Mutations in a minibinder against a Cytophagales DUF4440 domain-containing protein

An arginine stood out at the site on this target, a DUF4440 domain-containing protein from Cytophagales. It lay between a largely hydrophobic helical stretch and a polar patch that included a β-strand. The binder was a 63-residue minibinder with two helices joined by a loop. All structures and binding changes were computed, not measured.

Target sequence: MKFLFISLALVSTLLTARAQSSAAETEVMNAEKARFAAQVKKDYPTLDKLIGDDLYYQHSNGEIDTKASFIQGIKDGKRNYDDIKIEESKVRLYENTAIINAVCIYYRKDKDGNPNDLHLRYTDVWVKRKGGWQMVTWQSFKLP

Starting binder: SKKEKIEELKLLIALYKAAIDYAKSALKAAKEAKSITNREEAEADLRIFKFFYNFFKEELKKQ

A model of the two together, with the target as the first chain:
């Protein structure tokens, strides 16, 4: 009976912890995917919701955007995405802050219509506010 | 009693076998989702559950 009680407690505690961690990770990763989809679809209301007013966005080429200049770059065609896919992700949660380390592909075309995809490793930071998760920092670099 | 000990060991083996099967399913789902966090957690769980599964199987053999 002693080992059975200990083992039931161990398995139950572990599964409960996994359920809580998985739910919070799912919530922020859904926000990340929604932000990518909004960039592809030029869904500016969704971008306005999911991007913090305090955004500091560091592009893989070293250019830096604020929230306003990031959204403007999509509006004027400077940044045009056919699709954005996440290849892998790791989420670390610290109360109302989430750090995402991930790999993604930006599917893009150059001015001649040829594929010009970016394969990126990135870190971004999300904070949970009254209206939900918002991205406040992005940094990426190009993979080979 | 010896009989009660054997029944407890059989229950423990069954518990950890079910836990292993669950962790294997979680690992498959994590790979499909490309979630490093979920994969690492499932792999850690598998190591723990396999350890106790084998431990209690060996204890049963001693009976």
């Amino acid at each position: 009976m002693k080992f059975l009680f200990i083992s039931l407690a161990l398995v139950s505690t572990l599964l409960t912890a996994r359920a809580q961690s998985s739910a919070a990770e799912t919530e922020v990763m859904n926000a990340e995917k929604a932000r990518f989809a909004a960039q592809v679809k030029k869904d500016y209301p969704t971008l306005d919701k999911l991007i913090g007013d305090d955004l500091y966005y560091q592009h893989s080429n070293g250019e830096i955007d604020t929230k306003a200049s990031f959204i403007q770059g999509i509006k004027d065609g400077k940044r045009n995405y056919d699709d954005i896919k996440i290849e892998e992700s790791k989420v670390r949660l610290y109360e109302n802050t989430a750090i995402i380390n991930a790999v993604c592909i930006y599917y893009r075309k150059d001015k001649d219509g040829n594929p010009n995809d970016l394969h990126l490793r990135y870190t971004d930071v999300w904070v949970k506010r009254k209206g939900g998760w918002q991205m406040v920092t992005w940094q990426s670099f190009k993979l080979p | 009693s010896k009989k009660e000990k054997i029944e407890e060991l059989k229950l423990l083996i069954a518990l950890y076998k079910a836990a292993i099967d669950y962790a294997k399913s979680a690992l498959k789902a994590a790979k499909e989702a490309k979630s490093i966090t979920n994969r690492e957690e499932a792999e850690a769980d598998l190591r723990i559950f396999k350890f106790f599964y084998n431990f209690f199987k060996e204890e049963l053999k001693k009976q």

Each mutant was built on, and compared with, the best design so far, called the incumbent.

Mutant 1. S35L replaced a binder loop serine that hydrogen-bonded to target Glu25. This form was predicted to perform worse than the incumbent. The leucine only grazed target Met29 and Ser89, and binder Glu41 now lay near the like-charged Glu25. Losing the hydroxyl probably left that carboxylate less well satisfied.

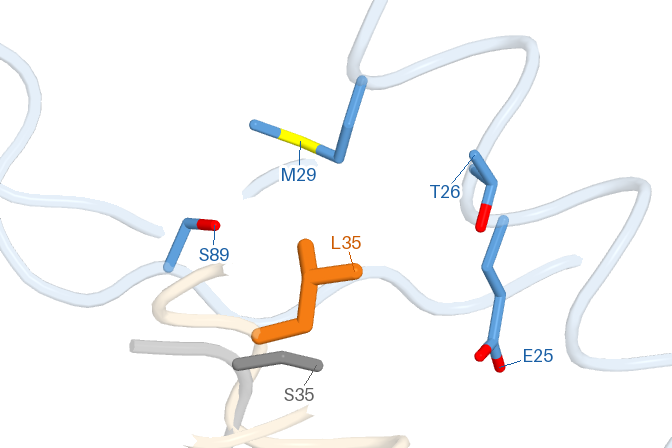
S35L beside target Glu25, Met29 and Ser89, with the old side chain gray, the new one orange and target residues blue. In every panel, a dashed line is a polar contact in that particular model; the description keeps to bonds found in a majority of the models.

Mutant 2. Y16M removed a first-helix tyrosine that packed against and hydrogen-bonded to target Ser7. Modeling suggested much looser binding. No reliable pose emerged, so new contacts could not be assigned, but methionine offers neither the rigid ring nor the hydroxyl.

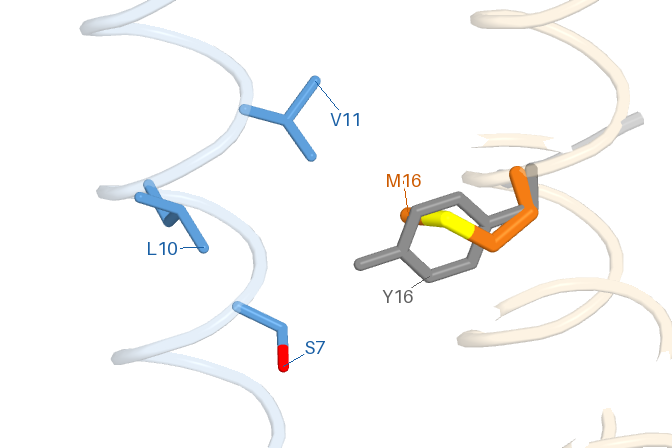
Y16M with target Ser7, Leu10 and Val11.

Mutant 3. E41D shortened a second-helix glutamate that rested against target Arg18. Its predicted binding surpassed the incumbent's, and it was carried forward. Asp41 kept the packing and added a salt bridge to Arg18, suggesting that a shorter side chain fitted better beside the arginine.

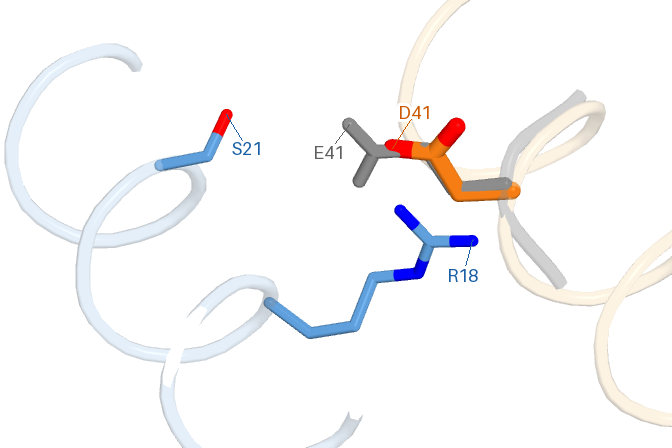
E41D with target Arg18 and Ser21.

Mutant 4. L15K/F49N changed a leucine lying against target Ser7, Leu8 and Val11, and a phenylalanine touching target Leu14. According to the model, the pair likely diminished binding severely. The complex could not be placed with confidence. Polar groups presumably suited this hydrophobic face poorly, although the two effects were not separated.

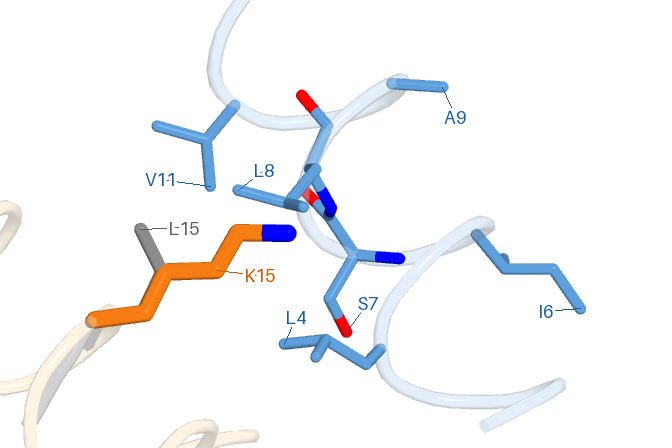
L15K, with the mutant laid onto the earlier design's pose, near target Ser7, Leu8 and Val11.

Mutant 5. L12M exchanged a first-helix leucine that contacted target Phe3 and Leu4. This binder was expected to underperform the incumbent. Methionine reached the same two residues, so the contacts did not explain the decline.

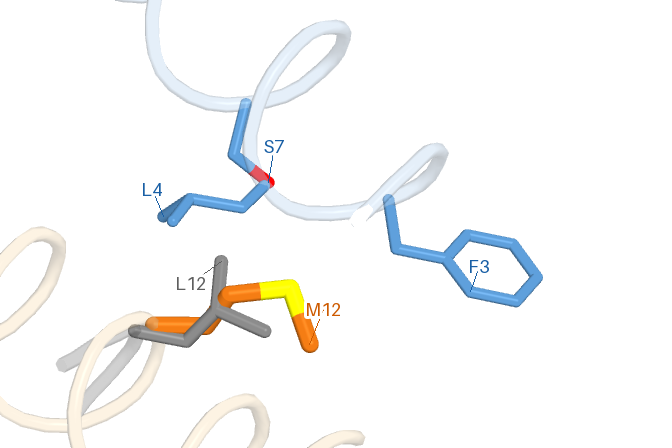
L12M with target Phe3, Leu4 and Ser7.

Mutant 6. E40K reversed the charge of a second-helix glutamate that formed a salt bridge with target Lys90. The mutant fared worse than the incumbent in the prediction. Lys40 found no stable partner, consistent with the loss of an attraction and possibly with repulsion between the lysines.

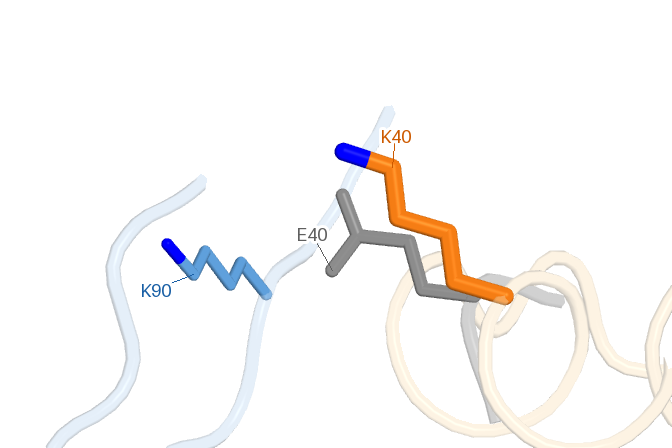
E40K with target Lys90.

Mutant 7. Y22T/T37I altered a tyrosine touching target Leu15 and a threonine hydrogen-bonded to the backbone of target Val91. The modeled complex pointed to looser binding. Thr22 still touched Leu15, and binder Ala19 gained contact with target Val11. Ile37 lay against target Lys90 and Arg92 without the hydrogen bond, while binder Ile36 lost its packing on target Glu88 and Ser89. A poorer fit along the strand was plausible, but neither mutation was tested alone.

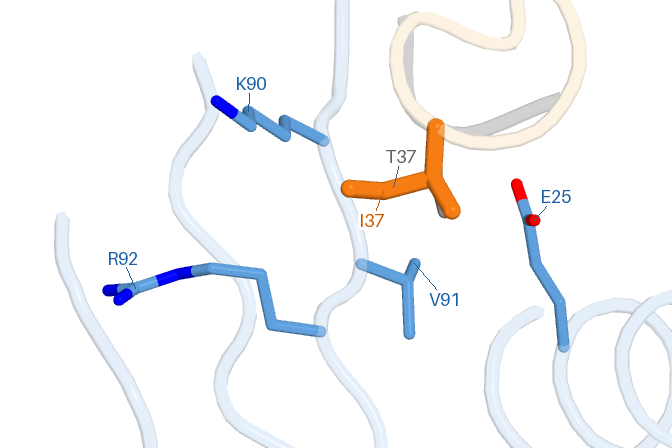
T37I with target Lys90, Val91 and Arg92.

Mutant 8. S35G/F52Y removed the serine's bond to target Glu25 and added a hydroxyl to a phenylalanine resting on target Leu10. Computed binding fell below the incumbent's. Gly35 and Tyr52 only brushed target Ser89 and Leu10, respectively, although binder Asn38 picked up a hydrogen bond to Glu25. Either weakened contact could have been responsible.

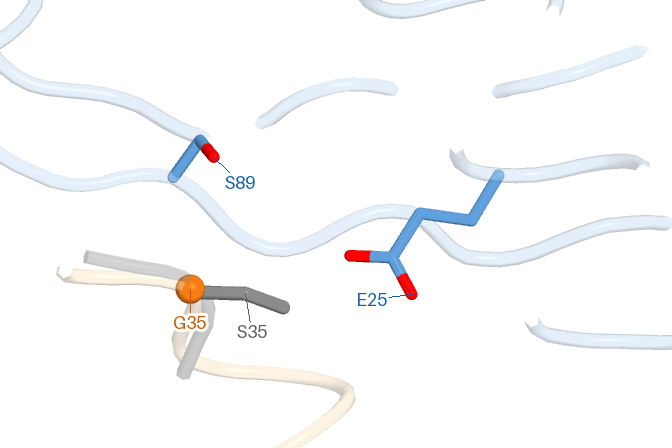
S35G with target Glu25 and Ser89.

Mutant 9. T37S removed a methyl group from the threonine bonded to the backbone of target Val91. The model indicated that this likely enhanced binding, and the mutant became the incumbent. Ser37 preserved that bond and added one to target Glu25. Without the methyl, the hydroxyl may have been freer to reach both partners.

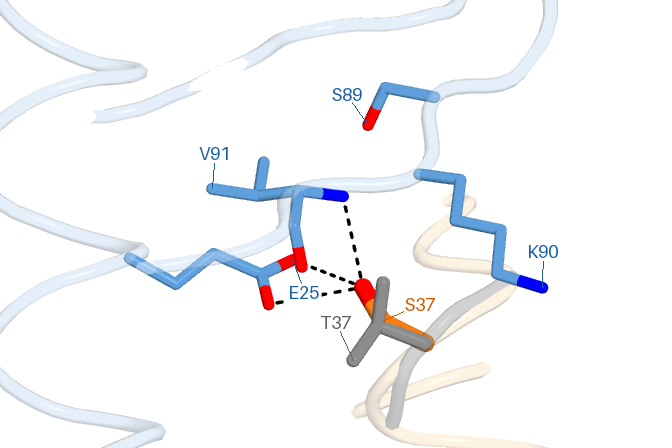
T37S with target Glu25, Lys90 and Val91.

Mutant 10. Y16F/F49I changed the tyrosine that bonded to target Ser7 and packed on Ser7 and Val11, and the phenylalanine now touching target Leu14 and Leu15. This binder was predicted to fall far short of the incumbent. Phe16 retained the packing without the hydrogen bond, and Ile49 made no persistent contact. Hydrophobicity alone appeared insufficient, though the cost could not be assigned to either position.

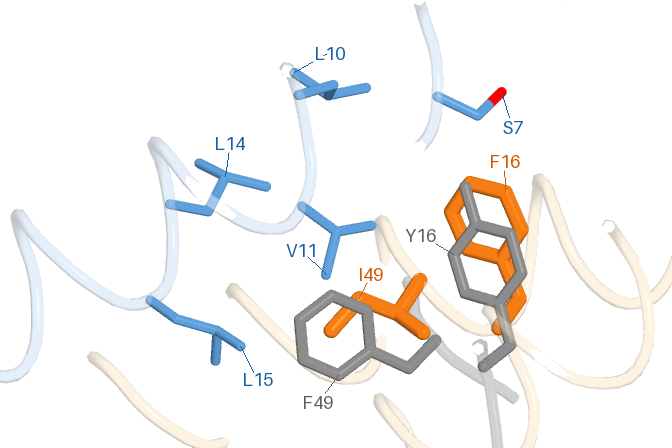
Y16F/F49I with target Ser7, Val11, Leu14 and Leu15.

Mutant 11. E8D shortened a first-helix glutamate that hydrogen-bonded to the backbone of target Met1, Phe3 and Leu4 and packed against Met1 and Leu4. The shorter form performed worse than the incumbent in the model. Asp8 retained only the bond to Met1. Glutamate's reach probably let its carboxylate cap the exposed amides at the start of the target helix.

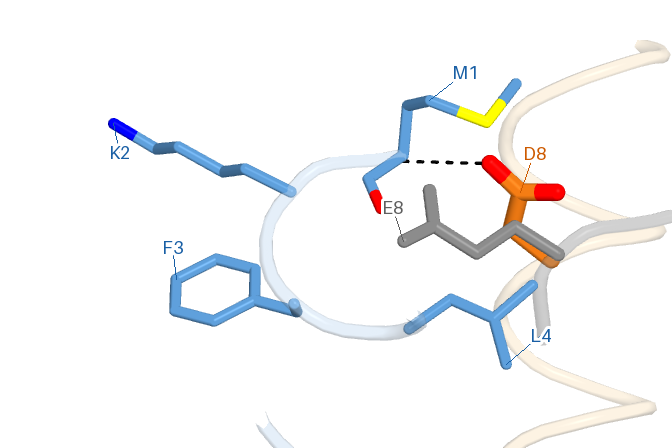
E8D with target Met1, Lys2, Phe3 and Leu4.

Mutant 12. E8W put a bulky aromatic residue in place of the same backbone-binding glutamate. The modeled complex suggested weaker binding. Trp8 leaned on target Phe3 but made none of the hydrogen bonds, and the ring evidently could not compensate.

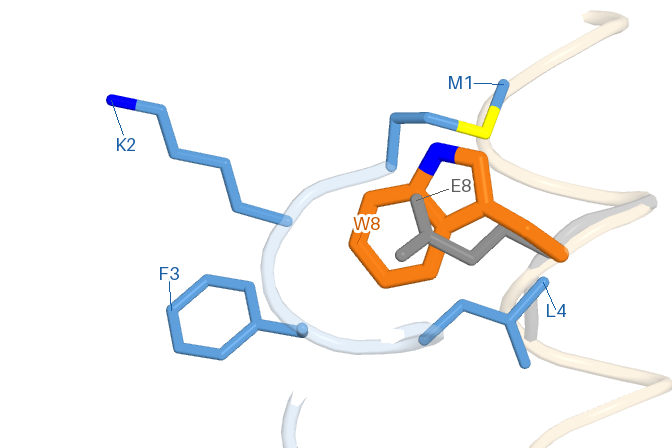
E8W with target Met1, Lys2, Phe3 and Leu4.

Mutant 13. L12V/N38Q shortened the leucine against target Phe3 and Leu4 and lengthened a second-helix asparagine that scarcely reached target Ser22 and Glu25. Predicted binding exceeded the incumbent's, and both mutations were retained. Val12 kept the leucine's partners, while Gln38 hydrogen-bonded to Ser22 and packed against Glu25. Binder Glu8 also gained a bond to the target Lys2 backbone and contact with Phe3, and binder Ala19 met target Val11. Closer seating of the first helix, the glutamine's reach, or both might have contributed.

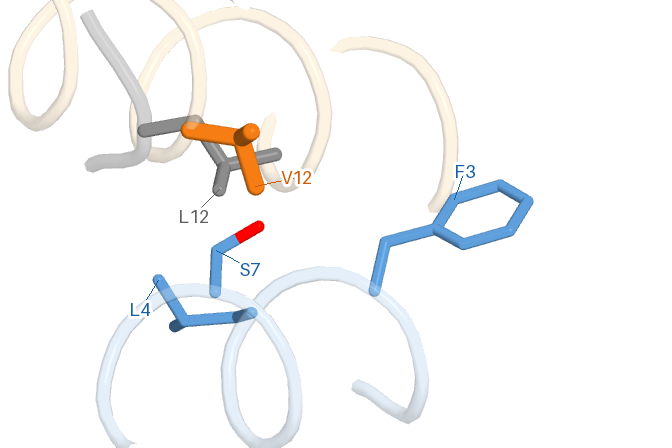
L12V with target Phe3, Leu4 and Ser7.

Mutant 14. E40K again replaced the glutamate paired with target Lys90, now in the updated incumbent. By the model's account, it likely reduced binding sharply. Lys40 again lacked a steady partner, and binder Ser37 lost its bond to target Glu25 and its packing on Lys90, although binder Leu9 gained contact with target Phe3. Disruption of the neighboring serine may explain the larger penalty this time.

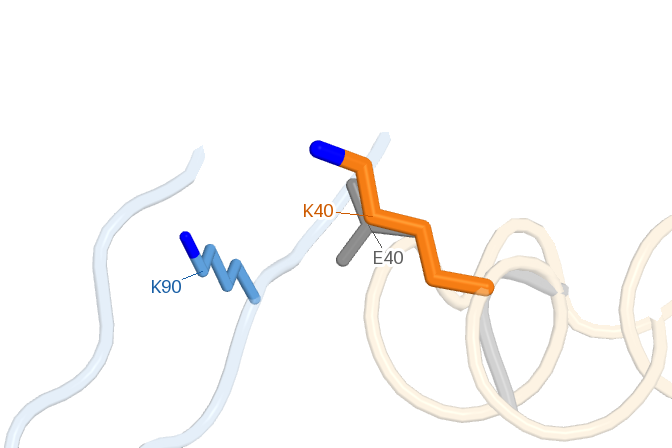
E40K with target Lys90.

Mutant 15. F56P replaced a phenylalanine late in the second helix that touched target Phe3. This binder was expected to bind less well than the incumbent. Pro56 had no lasting target contact, and binder Glu8 lost its bond to the target Lys2 backbone. Both the missing ring and proline's tendency to distort helices were possible causes.

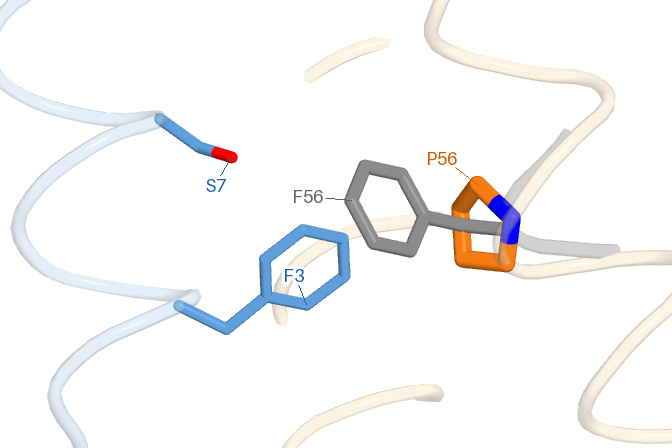
F56P with target Phe3 and Ser7.

Mutant 16. D41L removed the charge from the aspartate that packed against and formed a salt bridge with target Arg18. Its predicted performance was on a par with the incumbent's, and Asp41 stayed. Leu41 kept the packing, binder Gln38 added packing on target Ser22 and a bond to Glu25, and binder Leu9 touched target Phe3. These gains may have offset the lost bridge, or the benefit of E41D may have owed more to fit than to charge.

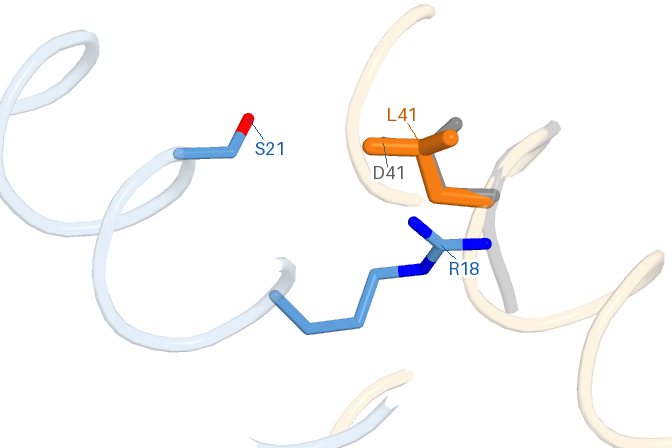
D41L with target Arg18 and Ser21.

Mutant 17. E40Y substituted a neutral aromatic residue for the glutamate bridging to target Lys90. Modeling suggested far looser binding. Tyr40 did not engage the target steadily, and binder Ser37 again lost its contacts with target Glu25 and Lys90. Because no positive charge was introduced, loss of the acid seemed the cause shared with E40K.

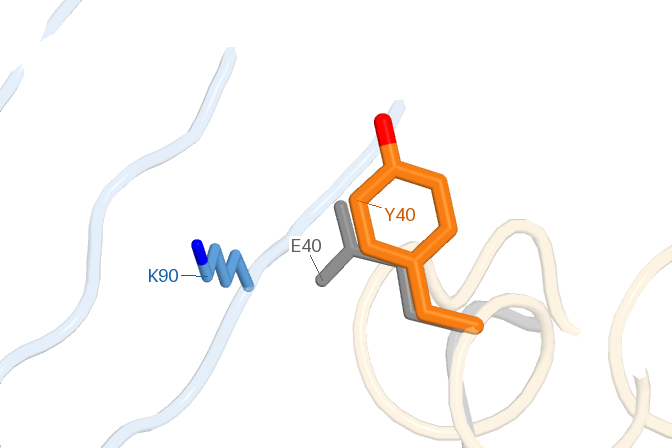
E40Y with target Lys90.

Mutant 18. E8W/K34N changed the glutamate bonded to the target backbone from Met1 to Leu4, and a loop lysine that rested on target Glu87 and paired backbone to backbone with Ser89. Computed binding lagged far behind the incumbent's. Trp8 touched Met1 and Leu4 without hydrogen bonds, and binder Phe49 lost contact with target Val11. Asn34 kept the Ser89 pairing, bonded to the Glu87 backbone and packed against target Glu88. The lost helix cap probably contributed, as in mutant 12, but the effect of K34N was not isolated.

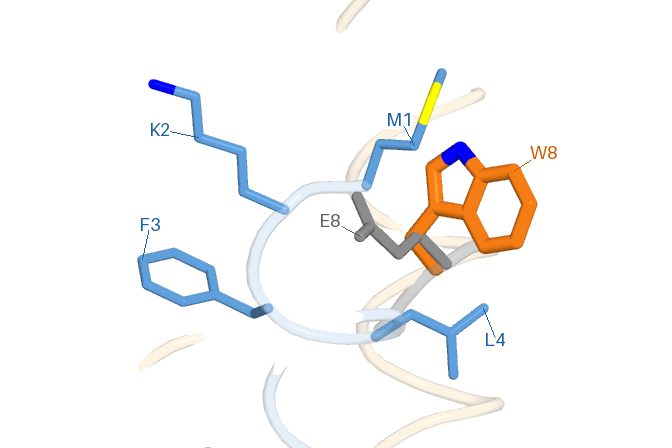
E8W with target Met1, Lys2, Phe3 and Leu4.

The best design was mutant 13, which carried L12V/T37S/N38Q/E41D. Its interface was modeled with confidence, and its predicted binding was far better than that of the starting binder.

Final binder: SKKEKIEELKLVIALYKAAIDYAKSALKAAKEAKSISQREDAEADLRIFKFFYNFFKEELKKQ

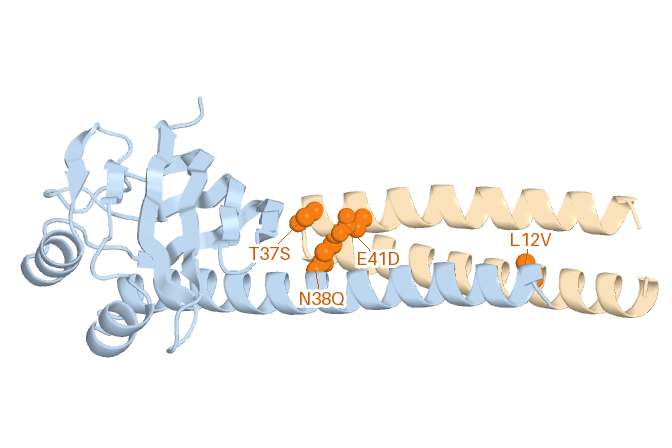
The final complex, with the target pale blue, the binder pale orange and side chains that differ from the start shown as orange spheres.

Along the target's hydrophobic helix, the predictions favored binder Glu8 to cap the N-terminal backbone, a compact branched residue at 12, and tyrosine at 16 against target Ser7. Binder Phe56 covered target Phe3, while binder Leu15, Phe49 and Phe52 supplied further nonpolar packing, although these three were changed only in paired mutations.

At the polar patch, the predictions favored serines at binder positions 35 and 37 for target Glu25, with Ser37 also bonding to the Val91 backbone, and glutamate at 40 for target Lys90. Binder residues 34 and 36 paired with the target strand through their backbones, and Gln38, introduced only alongside Val12, reached target Ser22. Beside target Arg18, which also formed a salt bridge with binder Asp45, position 41 accepted aspartate or leucine about equally.

The predictions argued against shortening Glu8 or making it aromatic, methionine at 12 or 16, proline at 56, and loss of the hydroxyl at 35 or the acid at 40. Polar residues at 15 and 49 together were also strongly disfavored.